The starting design is an 86-residue helical minibinder that lays its third helix across small ribosomal subunit protein bS16 from the Terrabacteria group.

Target sequence: MAVRIRLKRMGAKKRPFYRIVVADSRSPRDGRFIEEIGYYNPLTDPAEIKINEEKALDWMRKGAQPTESVKQLFKTTGLLEKYKSQKTNTGKNS

Starting design: PPPRSLDDIDQSLPDDEVIDSLNEVFDSLIRDNLELSAEELKARGERIFREFLERNKNRPDIVRIDAEAAFEDFEALVNRLEAARQ

In silico complex, binder last:
Amino acid sequence: MAVRIRLKRMGAKKRPFYRIVVADSRSPRDGRFIEEIGYYNPLTDPAEIKINEEKALDWMRKGAQPTESVKQLFKTTGLLEKYKSQKTNTGKNS
Amino acid sequence: PPPRSLDDIDQSLPDDEVIDSLNEVFDSLIRDNLELSAEELKARGERIFREFLERNKNRPDIVRIDAEAAFEDFEALVNRLEAARQ
């Protein structure tokens, strides 16, 4: 069973807003997801990125795969670097 | 008629309408190729997605994000169809 961390488009067609969600890759697409872990508002300057880092790290440790766009958001906020650093720590194993 | 391939997408469309066209291409891929394995459908969808990104690389970044979402919705649908066959 594959679990993805993906952006889910919300709002009006010309007013993009994205939720960052964890979903089973086999779930029906109509908004069904396991958990919301943040959001991305591209319309602000600078763009607003909010991530629950504890939840995001926990899901990635369980094998959840971020999409390329989510990975870029994680890189921008430093979360991807945190994940990689924690993965190499000796004795950290859940 | 709805586009069935990337060559059918009117590149002069506004950003949101070009995404609608991409979704129609993904829907046509599934509809016209129900006999293909999930793996082959996903491979074809990814090729379409990557080529779409190249053809539209000068559009705003939110078009890339929305195109990725369309491809992920396509993959989720392919996964659901595979599960139903089993």

Along helix 3, the binder's Ile62 and Ile65 meet largely nonpolar surface, Ile65 resting on target Leu7, Tyr18 and Tyr40. Binder Asp66, Glu72 and Asp73 pair with target arginines, while binder Glu68 hydrogen-bonds around target Ser69. From helix 1, Asp16 and Asp20 reach target Lys13. All structures and changes in binding here are computed, not measured.

## Candidate 1: I62T

Binder Ile62 rests against the target's loop residues Pro16 and Pro42. The I62T variant's affinity is estimated to be higher than that of the start, making it the running best. Threonine touches the same prolines, so the contacts do not explain the gain; a smaller, more polar group may suit this spot.

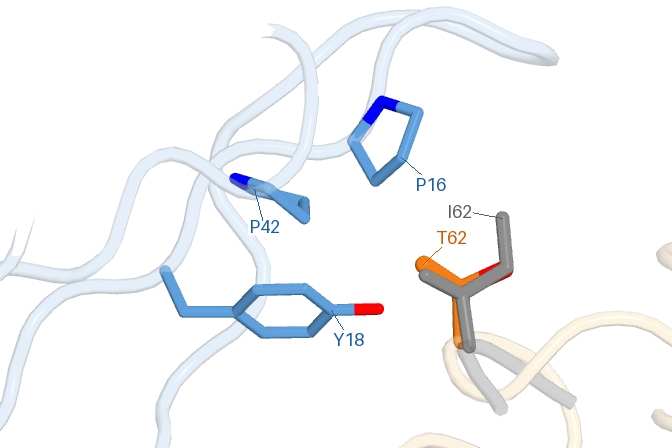
I62T beside target Pro16, Tyr18 and Pro42, with the old side chain gray, the new one orange and target residues blue. In every panel, a dashed line is a polar contact in that particular model; the text goes by what most predictions agree on, which may be fewer bonds.

## Candidate 2: E72L

Binder Glu72 forms a salt bridge with target Arg4 and leans on Thr67. For the E72L variant, predicted affinity rises, and the mutation is kept. Leucine gives up the bridge but lies against target Arg4, Arg6 and Thr67. Arginine has a hydrocarbon stem, and covering those stems probably outweighs the lost charge pair.

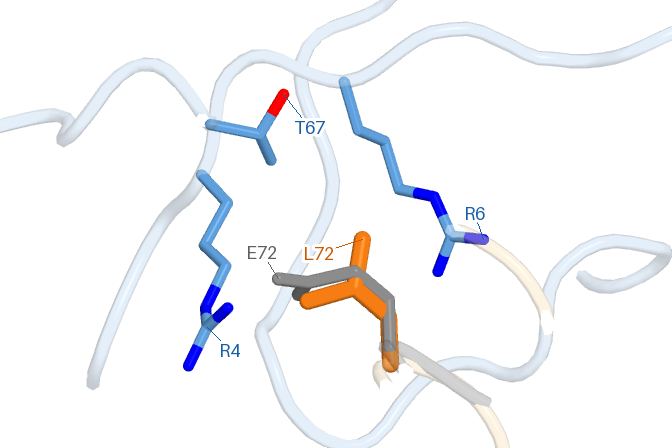
E72L with target Arg4, Arg6 and Thr67.

## Candidate 3: E68D

Binder Glu68 hydrogen-bonds to target Thr67 and Ser69 and to the backbone of target Glu68 and Ser69, despite the like charge nearby. With E68D applied, binding is predicted to be sharply reduced. The variant has no reliable placement on the target. Aspartate keeps the charge but is one methylene shorter, probably too short for those bonds.

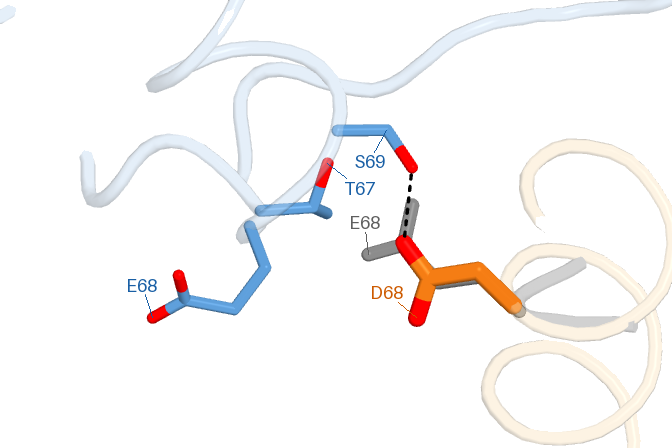
E68D with target Thr67, Glu68 and Ser69.

## Candidate 4: E68K

E68K reverses the charge on the same hydrogen-bonding glutamate, close to the target's own Glu68. Introduced into this binder, it is a major setback for predicted binding, and no convincing complex emerges. Lysine could complement the neighbouring acid, but it cannot accept hydrogen bonds, which seems to matter more.

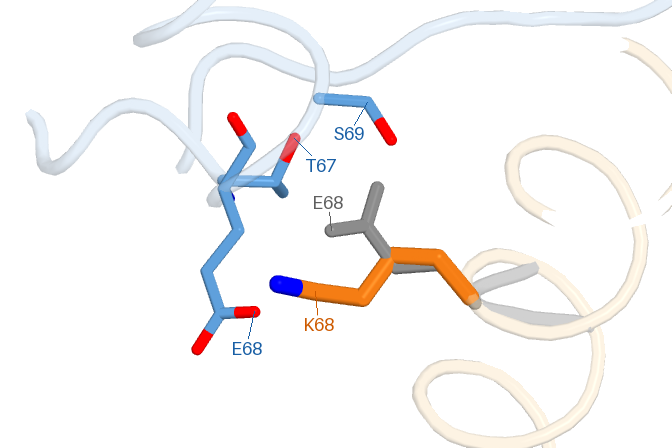
E68K laid onto the earlier design's pose, near target Thr67, Glu68 and Ser69.

## Candidate 5: E68P

Proline now replaces binder Glu68, which both bonds to and rests on target Ser69. E68P is computed to be far weaker than the running best, with no dependable binding mode. Losing the carboxylate is the likely cause, and proline may also distort helix 3.

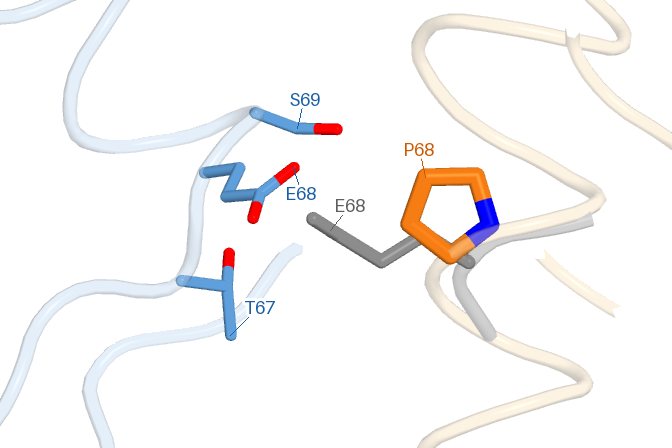
E68P superimposed on the earlier pose, with target Thr67, Glu68 and Ser69.

## Candidate 6: E75H

In the running best, Glu75 on helix 3 makes the salt bridge to target Arg4. E75H is predicted to leave the design a poorer binder. Histidine finds no lasting partner on the target, presumably because a mostly neutral ring has less attraction for arginine.

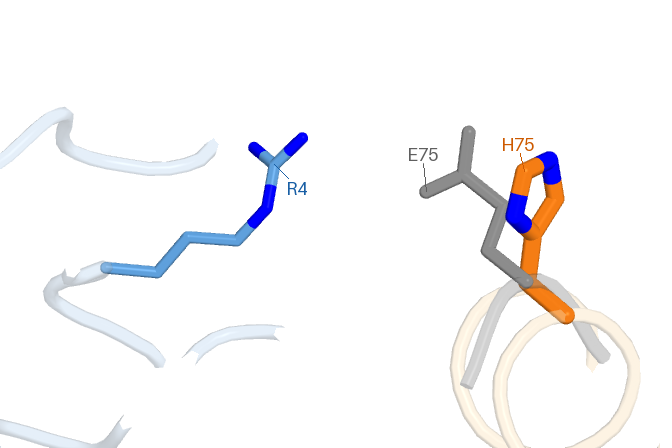
E75H beside target Arg4.

## Candidate 7: D73E

Binder Asp73 pairs with target Arg6, touches Pro28 and Arg29, and hydrogen-bonds to the Arg29 backbone. The D73E variant's affinity is estimated to be lower than that of the running best. Glutamate retains only the Arg29 contacts. Binder Leu72 also leaves target Arg4 and Arg6, and binder Glu75 loses its bridge, suggesting that the extra length nudges this stretch of helix out of place.

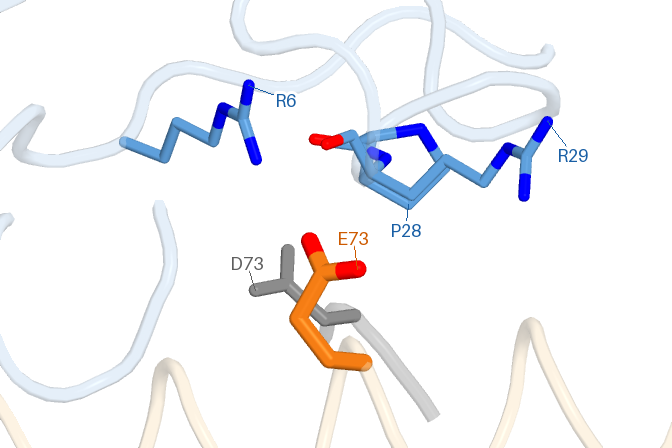
D73E with target Arg6, Pro28 and Arg29.

## Candidate 8: A76Y

Binder Ala76, further along helix 3, touches target Arg26. For the A76Y variant, modelled affinity stays about level, so alanine remains. Tyrosine spreads over target Arg26, Ser27 and Pro28, but binder Leu72 loses contact with target Arg4 and Thr67. The gains and losses may cancel.

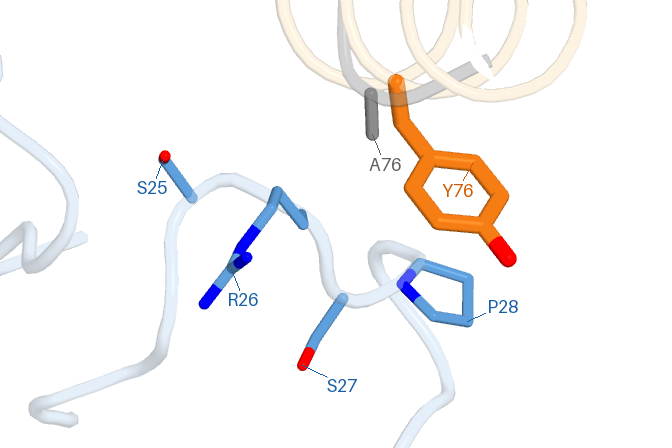
A76Y along target Ser25, Arg26, Ser27 and Pro28.

## Candidate 9: D73L

D73L puts hydrocarbon where binder Asp73 engages target Arg6 and the Arg29 backbone. With it applied, binding is expected to be greatly reduced, and the binder cannot be placed with confidence. Leucine can make neither polar interaction, whereas glutamate keeps one, which may explain the steeper fall.

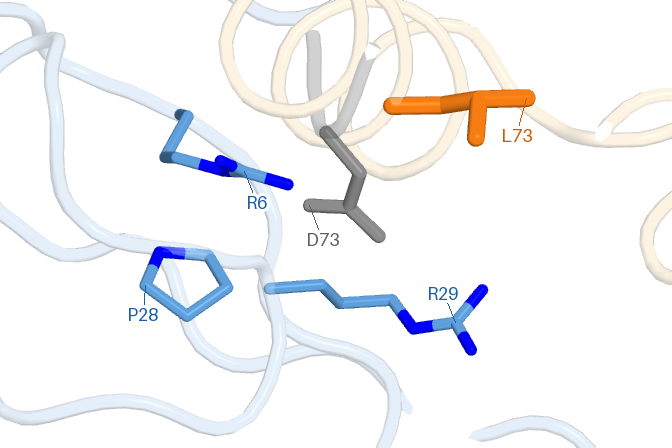
D73L laid onto the earlier pose, near target Arg6, Pro28 and Arg29.

## Candidate 10: A69I

Binder Ala69, midway along the contact face of helix 3, touches target Arg29. Introduced here, A69I is a predicted improvement for binding and joins I62T+E72L in the running best. Isoleucine reaches the target's strand residues Leu7, Lys8, Arg9 and Tyr18, probably filling space that alanine leaves empty. Elsewhere, binder Asp16 gains a hydrogen bond to the target's Lys14 backbone and binder Arg80 meets target Arg29, while binder Leu72 leaves target Arg4.

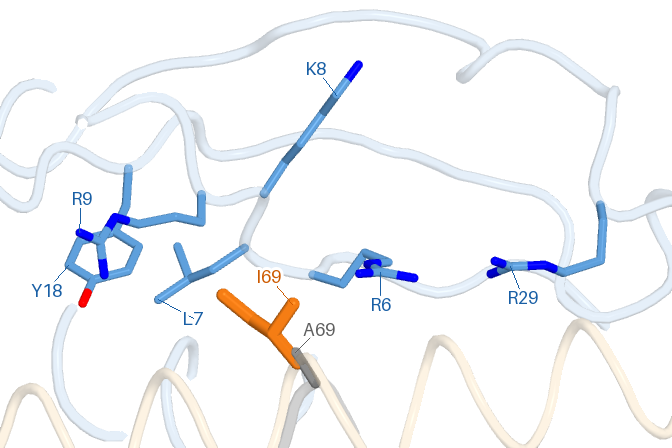
A69I among target Arg6, Leu7, Lys8, Arg9, Tyr18 and Arg29.

## Candidate 11: I69Q

Glutamine replaces the binder's new Ile69, which sits on those target strands. I69Q comes out far weaker than the running best in the prediction. It makes a hydrogen bond to the target's Arg9 backbone but loses the packing, and the contacts just gained by binder Asp16 and Arg80 go too. Although Asp16 now bridges to target Lys13 and binder Leu72 regains target Arg4, these seem poor compensation for a nonpolar fit.

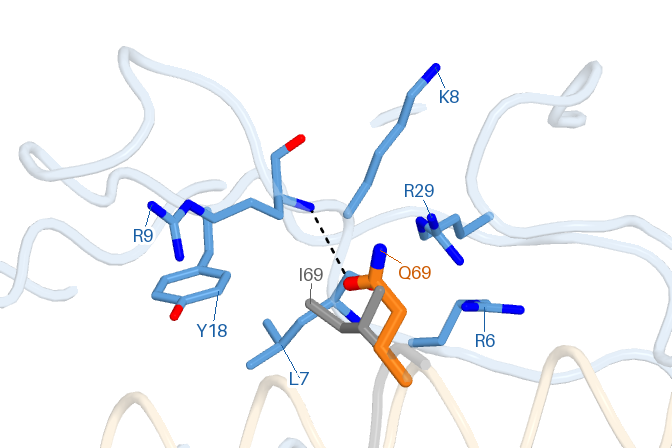
I69Q with target Leu7, Lys8, Arg9, Tyr18 and their neighbours.

## Candidate 12: E68Y

With Ile69 in place, binder Glu68 still bonds to the target from Thr67 to Ser69. E68Y is predicted to leave the design a much poorer binder, without a well-defined position. A hydroxyl on a bulky ring probably cannot reproduce the carboxylate's bonding geometry.

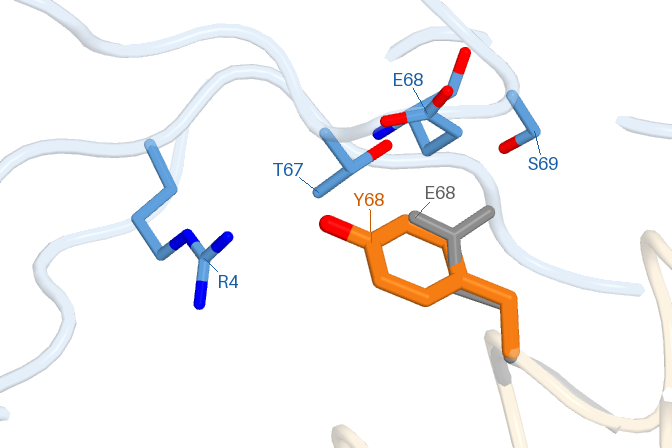
E68Y overlaid on the earlier pose, with target Arg4, Thr67, Glu68 and Ser69.

## Candidate 13: D20Y

On helix 1, binder Asp20 forms a salt bridge with target Lys13. The D20Y variant's affinity is estimated to be close to that of the running best, and it is not adopted. Tyrosine makes no persistent target contact, and other contacts shuffle, with binder Ala76 and Arg80 meeting target Arg26. The bridge appears to contribute little.

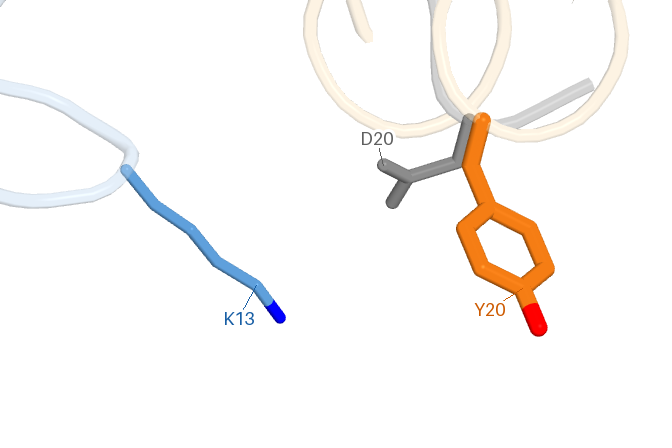
D20Y beside target Lys13.

## Candidate 14: D20G

D20G removes the binder side chain that pairs with target Lys13. Computed affinity stays roughly level, and Asp20 is retained. Glycine has no stable hold on the target, and, as with tyrosine, binder Asp16 and Arg80 let go of target Lys14 and Arg29, respectively. These loop contacts look dispensable, perhaps because water competes well for them.

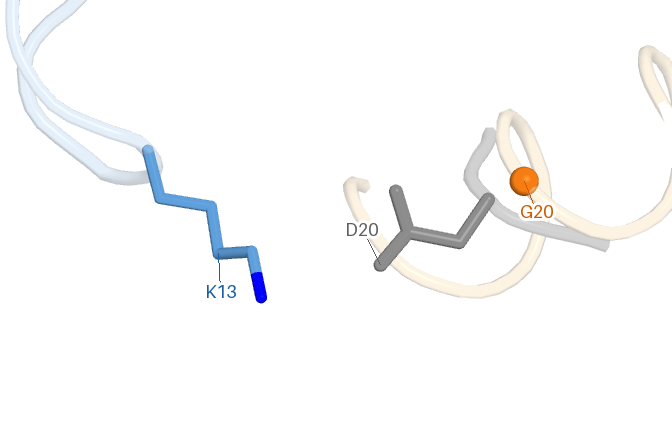
D20G near target Lys13.

## Candidate 15: E68L

Leucine offers similar bulk to binder Glu68 at its hydrogen-bonding site around target Ser69. With E68L applied, modelled binding is severely reduced, and no trustworthy arrangement of the two chains results. Filling the space apparently cannot substitute for the hydrogen bonds.

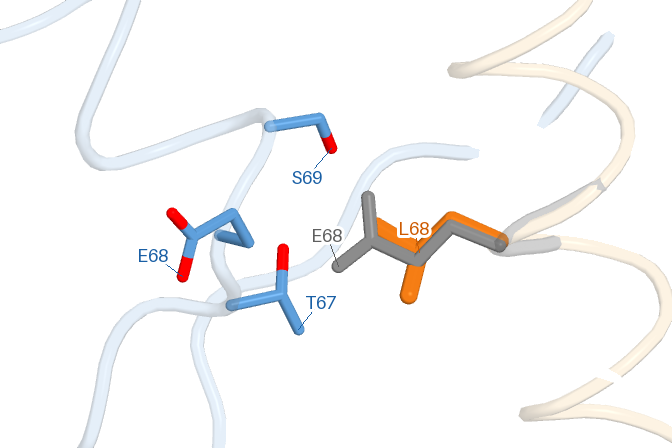
E68L laid onto the earlier pose, beside target Thr67, Glu68 and Ser69.

## Candidate 16: D66M

Binder Asp66 bridges to target Arg9 and both hydrogen-bonds to and rests against Tyr18. Introduced into this binder, D66M is a large setback for predicted binding, leaving the bound geometry uncertain. Methionine might preserve some packing, but the polar interactions it gives up are probably what count.

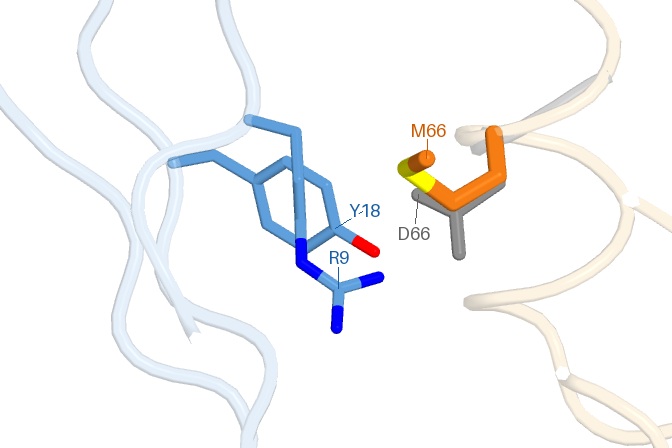
D66M superimposed on the earlier pose, with target Arg9 and Tyr18.

## Candidate 17: D66L

Leucine resembles binder Asp66 in its branching, presenting methyl groups where the carboxylate meets target Arg9 and Tyr18. Against the running best, D66L is computed to be far weaker, and it yields no credible complex. Together with methionine, this suggests that the site depends on charge and hydrogen bonding more than on shape.

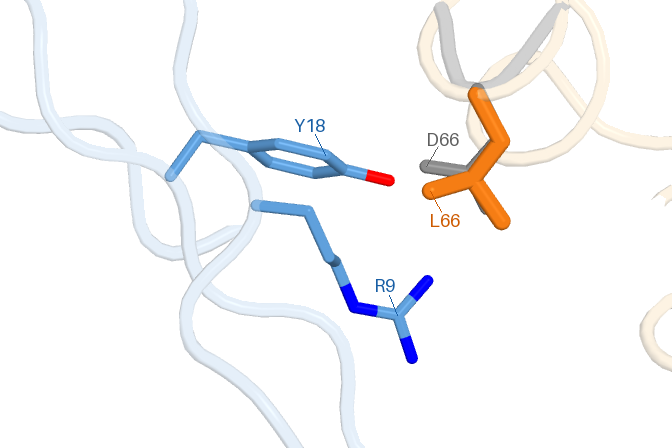
D66L overlaid on the earlier pose, near target Arg9 and Tyr18.

## What the target asks of a binder

The best design overall is candidate 10, carrying I62T+A69I+E72L. It is predicted to bind far better than the start, with a confidently modelled interface.

Final sequence: PPPRSLDDIDQSLPDDEVIDSLNEVFDSLIRDNLELSAEELKARGERIFREFLERNKNRPDTVRIDAEIAFLDFEALVNRLEAARQ

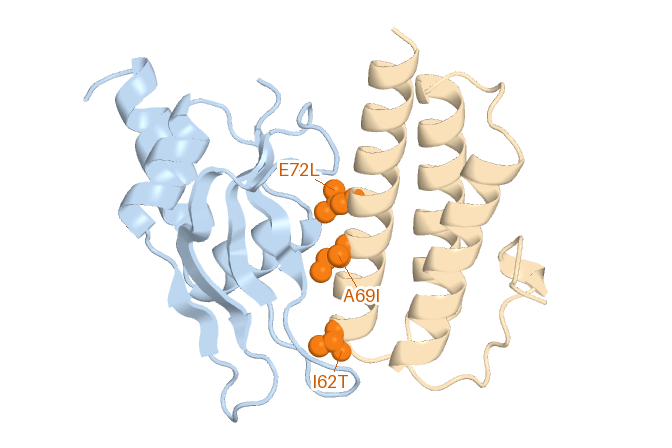
The final complex, with the target pale blue, the binder pale orange and the side chains that differ from the start as orange spheres.

The predictions favor a helix 3 anchored by precisely placed acids: binder Asp66 against target Arg9 and Tyr18, binder Glu68 against target Thr67 to Ser69, and binder Asp73 against target Arg6. Nonpolar replacements are best avoided at all three. Length matters as well as charge, since exchanging aspartate and glutamate lowers predicted binding at both 68 and 73. Binder Glu75 adds a useful pairing with target Arg4.

Between these acids, the predictions favor nonpolar packing on the target's strands, with isoleucine at binder position 69 in preference to alanine or glutamine, and leucine at 72 even though it faces arginines. Binder Ile65 shares this surface but is never varied. At binder position 62, threonine is preferred to isoleucine against the target's prolines. Tyrosine's extra bulk at binder position 76 brings no predicted benefit, and position 20 on helix 1 tolerates side chains as different as glycine and tyrosine.